Interviewer: What is the target?

Designer: A bacterial protein containing a 4Fe-4S ferredoxin-type domain. The binder is an antibody Fv, and its site spans a short helix and nearby loops.

Interviewer: The target sequence is: MAKTAKAHGTIVVDAERCKGCDICIHFCPPQVLRLSNRRNSLNHRVVELFDEEHCTGCEICAKVCPDMAIIEVYREVVR

The starting Fv is: VH: EVQLVESGGGVVQPGRSLRLSCAASGFTIDDISMHWVRQAPGKGPEWVAVIFKYGNTKHSADSVKGRFTISRDNSFNTLYLQMNSLGPEDTAVYYCARKDDNPDVPTSGNAFHFWGQGTLVTVSS VL: QSVLTQPPSVSGAPGQRVTISCTGSSSNIGIGGLVHWYQQLPGRAPKLLIFDNDYRSSGVPDRFSGSKSGTSASLAITGLQTEDEAYYYCQSKDAITATYVFGGGTKVTVL

Predicted complex (target, then binder):
Amino acid sequence: MAKTAKAHGTIVVDAERCKGCDICIHFCPPQVLRLSNRRNSLNHRVVELFDEEHCTGCEICAKVCPDMAIIEVYREVVR
Amino acid sequence: EVQLVESGGGVVQPGRSLRLSCAASGFTIDDISMHWVRQAPGKGPEWVAVIFKYGNTKHSADSVKGRFTISRDNSFNTLYLQMNSLGPEDTAVYYCARKDDNPDVPTSGNAFHFWGQGTLVTVSS
Amino acid sequence: QSVLTQPPSVSGAPGQRVTISCTGSSSNIGIGGLVHWYQQLPGRAPKLLIFDNDYRSSGVPDRFSGSKSGTSASLAITGLQTEDEAYYYCQSKDAITATYVFGGGTKVTVL
């Protein structure tokens, strides 16, 4: 039997671009994004991925961000 | 203290319009994404719409898309729901609601921590 | 018809444990979805009890607890008290439509 490779997604956030507007959080299908306690130099809370296991790498968050704050979305193959 | 007070409900005939207001205090309305949620008598709540903080991006339930418009006026710290082409299925108590923004409490941002008292809209002939 | 299915009522004597089920689908509870629970007294707005599956909101007694498995979630009330008589609603989010979805509610009666 051939094994099916699993992939977990992750994101890279440009903290200074993020204004914490909730849009990417709202549209994230697996609901793996939240506002962190981190604030950028403009005092905006910065979005973070809190559930890497369920992130699929779908790139919706990068596409909907009006500030282009999510600069990379990529997958890592597990096993 | 976060407080939300809805107004503008009433009895209207089918096909008519109403505008609901939600006066906010204890926070600046532009700093929090704001929602309308309605509840028909004897039924569970139904989410209606959101307006996202720091802008004019909006999203609404399919049942009201094209008929209802969520908006806010930052100078009056007030959220609005313009409801057009009302029908009997729109009869409900309308609540404005928001999520908790306390960074010291774990939250998904998908739960509604604060609700107003609601305003009743009845659509009947 | 509510998107999430709850029993219309449950009952128990004081001190007993009751559970309220909330059944959804793969597009809401099942895709890493988070489930929240609200208590509603007659004539009042809903009050958040449990968020993100199993976190209690501030001021909520630890006899309230939540859990999630598969496409279903459960609210448990242990040590049932007369003040727990109310309607309870579950809520999640639909991953496809990006909309919030609620259960039809469960009336808890304390005998």

How should we read the residues and results?

Designer: H: and L: mark the antibody's heavy and light chains, numbered sequentially along each. Residues without a prefix, such as histidine H26, are the target's. All structures and outcomes come from computational prediction, not measurement. Each step is compared with the parent, the best design so far.

Interviewer: The first step pairs H:S33D with H:N110S. The serine, in CDR-H1, hydrogen-bonds to D22, and the asparagine, in CDR-H3, to Q31. Does this sacrifice binding strength?

Designer: Yes, predicted strength falls sharply, so the parent stays. The variant has no reliable pose to read contacts from. Plausibly the new aspartate repels D22, while the shorter serine may not reach Q31.

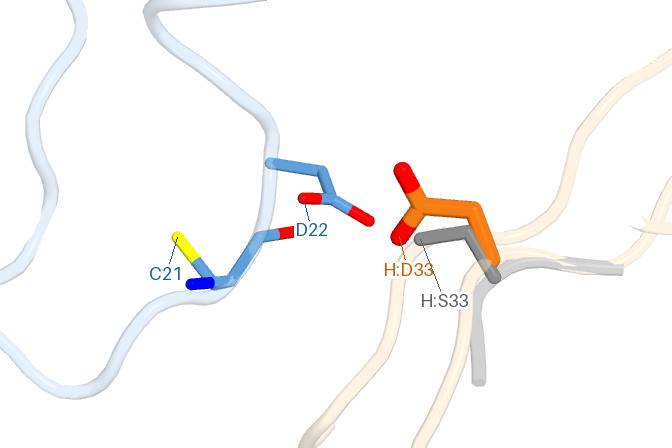
H:S33D laid onto the parent's pose near C21 and D22, with the old side chain gray, the new one orange and target residues blue. The close-ups each come from a single predicted structure, whose polar contacts are dashed; a bond that most other predictions lack is treated as absent in the text.

Interviewer: What's the binding verdict on H:S33L with L:I31L? That replaces the same serine and a CDR-L1 isoleucine that grazes P29.

Designer: Indifferent: no real predicted change, and neither edit is kept. H:L33 rests against D22, as H:K53 now does, while L:L31 has no stable contact and H:D101 loses its backbone bond to R45. Packing may compensate for the serine's hydrogen bond.

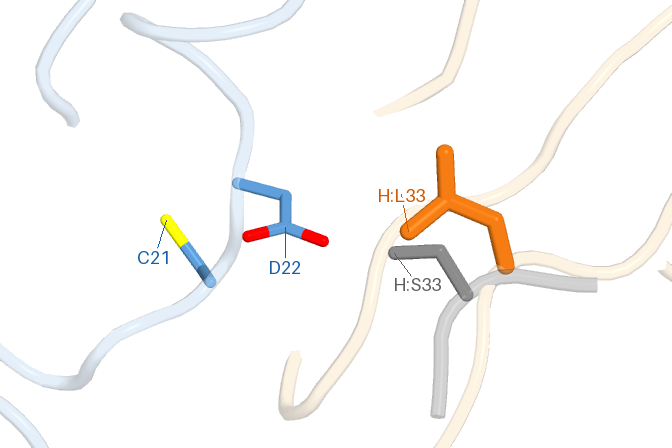
H:S33L beside target C21 and D22.

Interviewer: Would you expect H:F52Y with L:G32L to destabilise the complex? The CDR-H2 phenylalanine lies against D22, I23, H26 and F27, and the glycine brushes P30 and Q31.

Designer: Yes, it is likely destabilised severely, so both are dropped. The tyrosine hydrogen-bonds to H26 but leaves D22, the leucine meets P30, and the H:D101 bond to R45 disappears. A hydroxyl may fit poorly here, though the leucine could also be responsible.

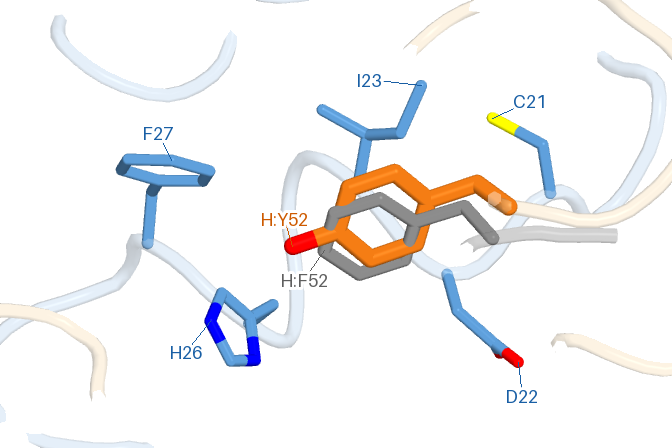
H:F52Y among target C21, D22, I23, H26 and F27.

Interviewer: Take H:Y54W with L:K93Y. The tyrosine leans on K19. The CDR-L3 lysine bonds to the backbone of I25 and H26 and lies against H26 and Q31. Is strength sacrificed?

Designer: No, predicted strength is preserved, but the parent stands. H:W54 touches K19 and H44, and L:Y93 keeps the lysine's contacts except the I25 bond. H:W47 also reaches H26, and L:I31 settles on P29. Both positions seem to tolerate these rings without an overall gain.

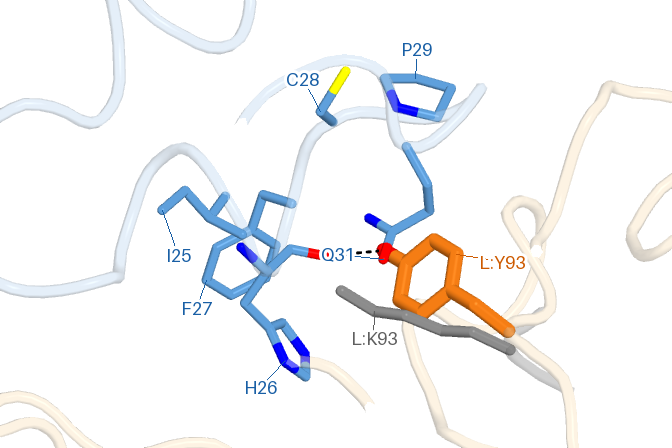
L:K93Y with target I25, H26, F27, C28, P29 and Q31.

Interviewer: And the verdict on H:K53G with L:A98L? This lysine bonds to the G20 backbone and touches C21. The alanine contacts F27 and bonds to H26 through its own backbone.

Designer: Unfavorable: weaker predicted binding, so neither stays. The glycine makes a backbone-to-backbone bond with C21, and the leucine adds P29 to the alanine's contacts. Losing the lysine's grip on the loop may outweigh that extra packing.

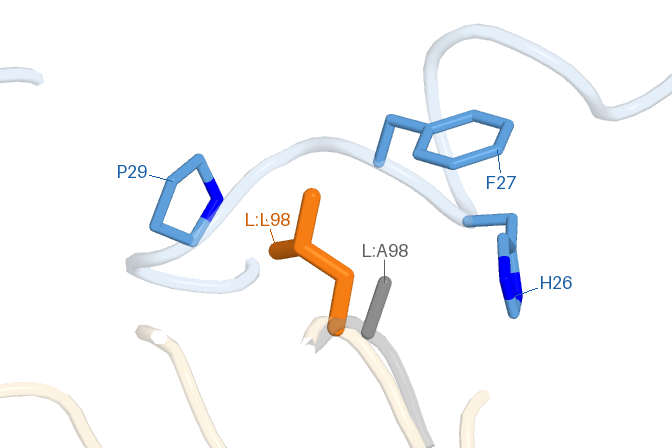
L:A98L next to target H26, F27 and P29.

Interviewer: Would H:H59F with L:L34A destabilise the complex? The CDR-H2 histidine hydrogen-bonds to H26 and lies on F27. The CDR-L1 leucine only skims Q31 and F50.

Designer: No, the complex is likely stabilised, and this becomes the parent. H:F59 keeps F27 without the H26 bond, L:A34 makes no lasting contact, and H:D101 loses its backbone bond to R45. A nonpolar ring may suit F27 better, but trimming the leucine could matter too.

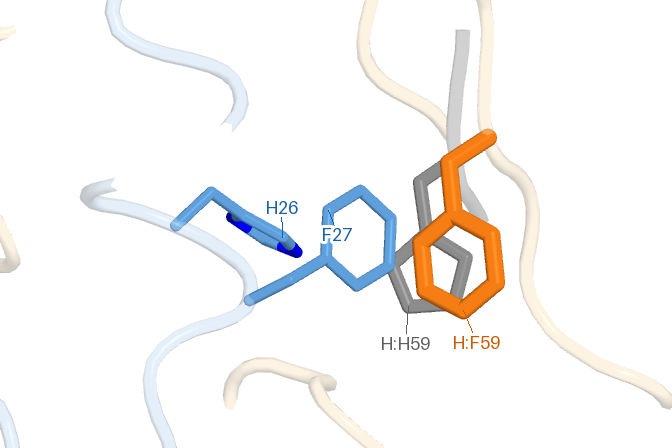
H:H59F beside target H26 and F27.

Interviewer: Next, H:F59H reverses that edit at F27, alongside L:Y100F, whose CDR-L3 tyrosine both touches and hydrogen-bonds to H26. Does that cost strength?

Designer: Yes, predicted strength drops, and the parent is retained. The histidine touches F27 without regaining its H26 bond, and L:F100 touches H26 with no hydroxyl to offer. Either the lost bond or the more polar ring at H:59 could explain it.

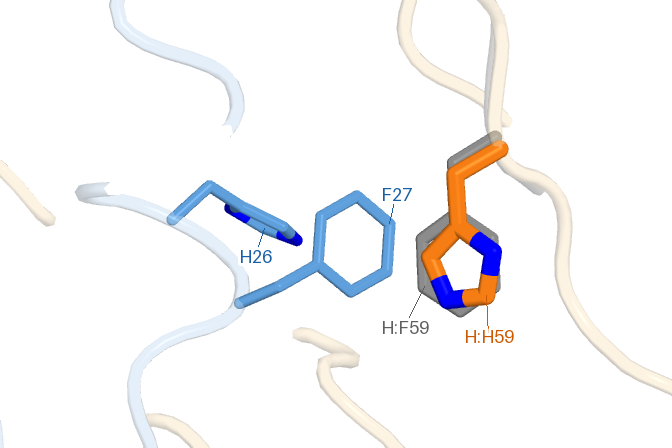
H:F59H beside target H26 and F27.

Interviewer: What's the verdict on H:S33T with H:T57Y? In this parent the serine only brushes C21 and D22, and the CDR-H2 threonine sits on I23.

Designer: Favorable: stronger predicted binding, so both edits carry forward. H:T33 hydrogen-bonds to D22, and H:Y57 covers I23 and F27. Threonine's branch may steady its hydroxyl, while the ring buries more of the helix's hydrophobic face. Their contributions can't be separated.

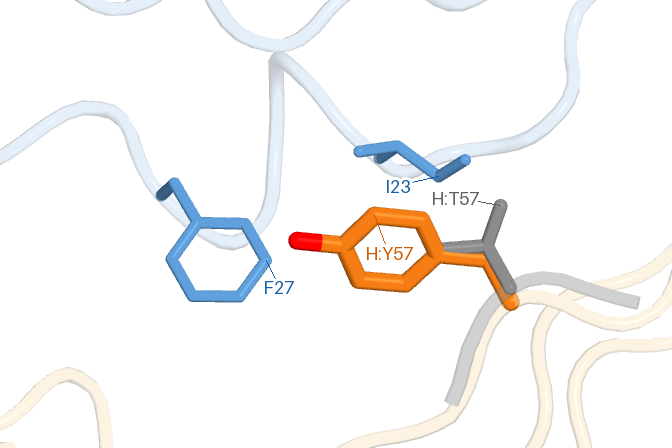
H:T57Y with target I23 and F27.

Interviewer: Would you expect H:T33N with H:N110G to destabilise things? The old residues hydrogen-bond to D22 and Q31, respectively.

Designer: Yes, the predicted destabilisation is large, and both are discarded. H:N33 merely grazes C21 and D22, H:G110 has no stable contact, and L:K93 loses a bond to H26. Losing polar anchors on both sides of the helix probably accounts for it.

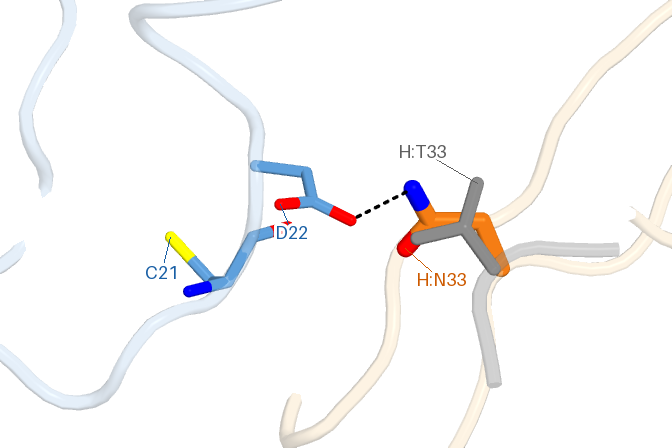
H:T33N near target C21 and D22.

Interviewer: Does H:F52L with H:P103W sacrifice strength? The phenylalanine still spans D22, I23, H26 and F27, while the CDR-H3 proline lightly touches N37 and R45.

Designer: Yes, heavily in the prediction, so the parent holds. The leucine misses F27, and H:Y54 loses a backbone bond to K19. The tryptophan reaches L35, S36 and R45, and H:F59 meets H26. Those additions may not replace a flat ring at the centre, or the tryptophan may itself strain its loop.

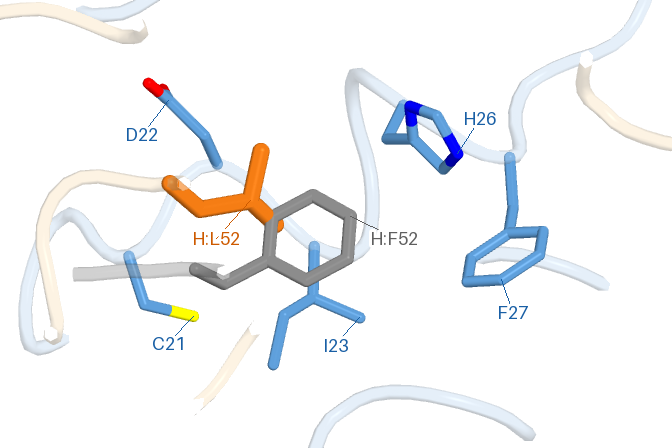
H:F52L among target C21, D22, I23, H26 and F27.

Interviewer: What about the verdict on H:F52Y with H:V105Y? That is the same central phenylalanine, plus a CDR-H3 valine with no regular target contact.

Designer: Strongly unfavorable: much weaker predicted binding, and neither is adopted. H:Y52 keeps the phenylalanine's partners, and H:Y105 stays off the target, so the contacts don't explain it. Burying a hydroxyl may be the hidden cost.

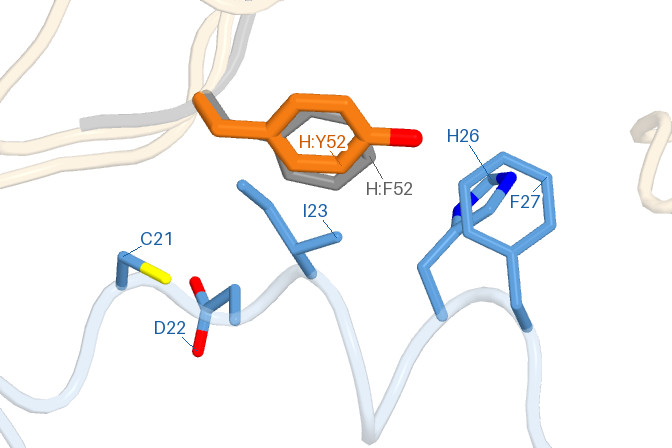
H:F52Y with target C21, D22, I23, H26 and F27.

Interviewer: Would H:K53R with L:Y100R destabilise the complex? The lysine now forms a salt bridge with D22 besides holding G20 and C21. The tyrosine touches and bonds to H26.

Designer: Yes, it is likely destabilised, so we keep the parent. H:R53 preserves the lysine's contacts, but L:R100 scarcely reaches H26. Elsewhere, H:K99 pairs with D22, L:I31 meets P29, L:K93 trades an H26 bond for the I25 backbone, and H:Y54 loses its K19 bond. Losing the tyrosine looks the likelier cause.

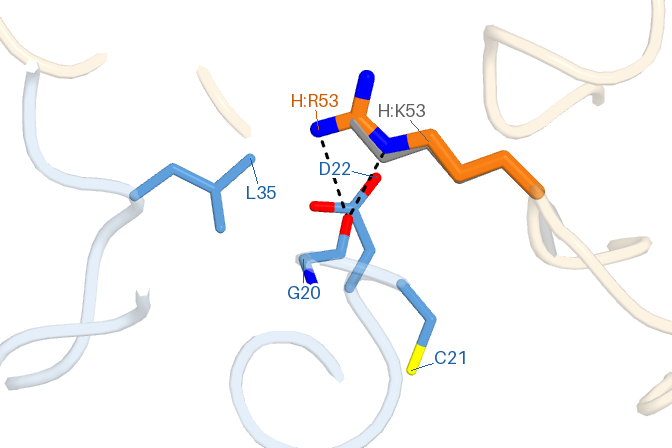
H:K53R with target G20, C21, D22 and L35.

Interviewer: Now H:F52Y comes with H:D101T, replacing the ring against D22 and the helix, and a CDR-H3 aspartate salt-bridged to R45. Is strength sacrificed?

Designer: Yes, the modelled loss is large, and the parent is unchanged. The tyrosine bonds to H26 but leaves F27, as does H:Y57, and H:Y54 loses its K19 bond. Uncharged H:T101 only brushes R45. The broken salt bridge may contribute, but tyrosine at H:52 has now fared badly with three different partners.

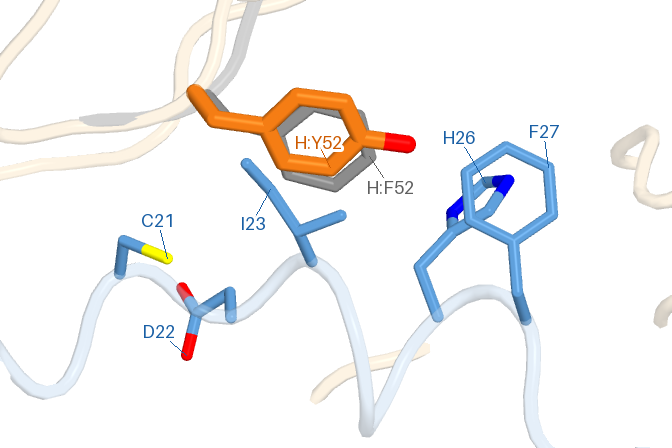
H:F52Y near target C21, D22, I23, H26 and F27.

Interviewer: What's the verdict on H:F52H with L:G32S? The phenylalanine has those same partners, and the glycine now has no persistent contact.

Designer: Unfavorable: far weaker predicted binding, so both are set aside. No trustworthy pose emerges. A smaller, polar ring probably suits I23 and F27 poorly, though an effect of the serine can't be excluded.

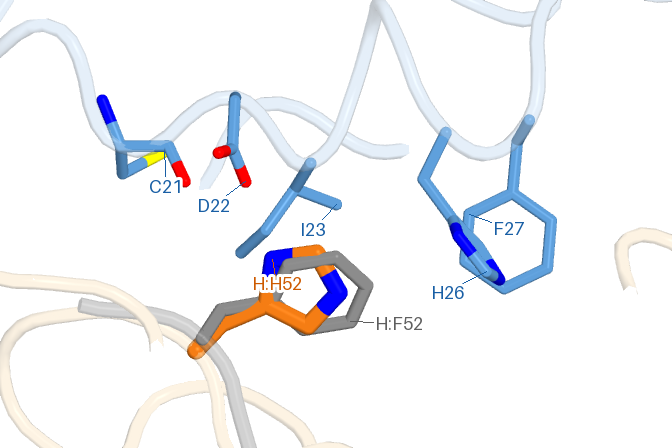
H:F52H with target C21, D22, I23, H26 and F27.

Interviewer: Would you expect H:K53G with L:T97L to destabilise the complex? The lysine engages G20, C21 and D22, and the CDR-L3 threonine has no steady partner.

Designer: Yes, greatly, by the prediction, and the parent remains. H:G53 and H:T33 bond to the C21 backbone, and the leucine stays off the target. The salt bridge goes, H:Y54 loses its K19 bond and G20 contact, and H:Y57 leaves F27. The lysine may help seat the whole of CDR-H2.

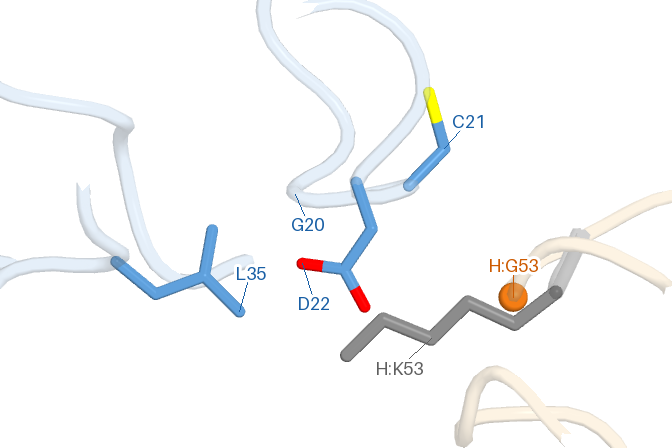
H:K53G with target G20, C21, D22 and L35.

Interviewer: Does H:T33D with H:N56S sacrifice strength? The threonine bonds to D22, and the CDR-H2 asparagine makes no consistent contact.

Designer: Yes, predicted binding weakens, and neither is kept. H:D33 presses its negative charge close to D22, H:S56 stays off the target, and L:K93 loses a bond to H26. Charge repulsion is the likely reason.

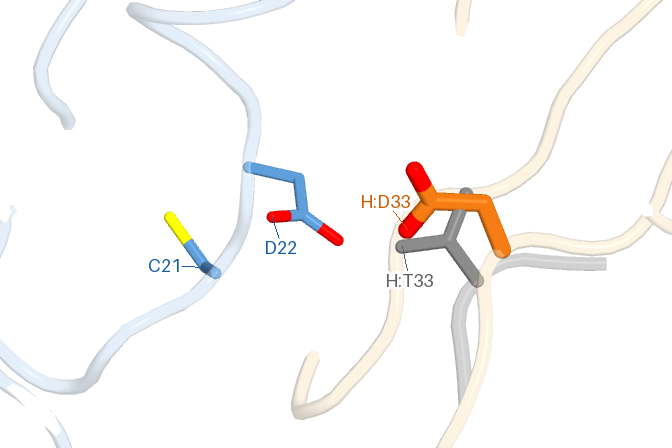
H:T33D beside target C21 and D22.

Interviewer: Which design comes out best?

Designer: The one carrying H:S33T, H:T57Y, H:H59F and L:L34A. It is predicted to bind far better than the start, with a confidently modelled interface.

Its sequence is: VH: EVQLVESGGGVVQPGRSLRLSCAASGFTIDDITMHWVRQAPGKGPEWVAVIFKYGNYKFSADSVKGRFTISRDNSFNTLYLQMNSLGPEDTAVYYCARKDDNPDVPTSGNAFHFWGQGTLVTVSS VL: QSVLTQPPSVSGAPGQRVTISCTGSSSNIGIGGAVHWYQQLPGRAPKLLIFDNDYRSSGVPDRFSGSKSGTSASLAITGLQTEDEAYYYCQSKDAITATYVFGGGTKVTVL

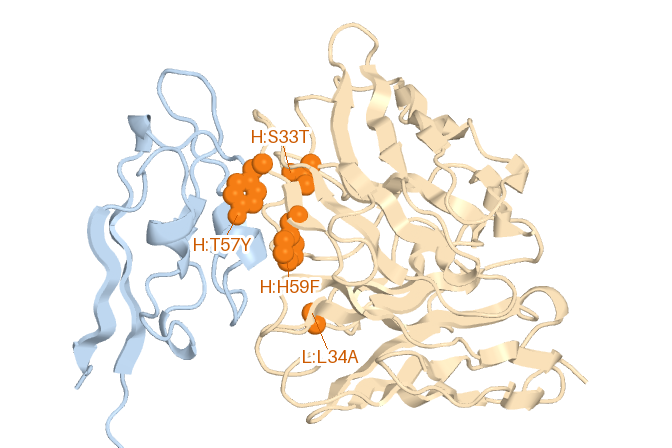
The whole final complex, with the target pale blue, the binder pale orange and side chains that differ from the start as orange spheres.

Interviewer: So what does this target want from a binder?

Designer: The predictions favor aromatic cover over I23, H26 and F27, with phenylalanine at H:52 and H:59 and tyrosine at H:57. Around D22 they favor threonine's hydroxyl at H:33 and a long, positive side chain at H:53, with H:Y54 resting on K19 and G20. H26 takes hydrogen bonds from L:Y100, L:K93 and the L:A98 backbone. At the edges, H:N110 bonds to Q31 and H:D101 pairs with R45.

They disfavor tyrosine, leucine or histidine at H:52, aspartate or asparagine at H:33, glycine at H:53, and giving up L:Y100 or those edge contacts. Since the edits come in pairs, the firmest lessons are those that recur: keep H:F52, keep the positive side chain at H:53, and keep negative charge away from D22.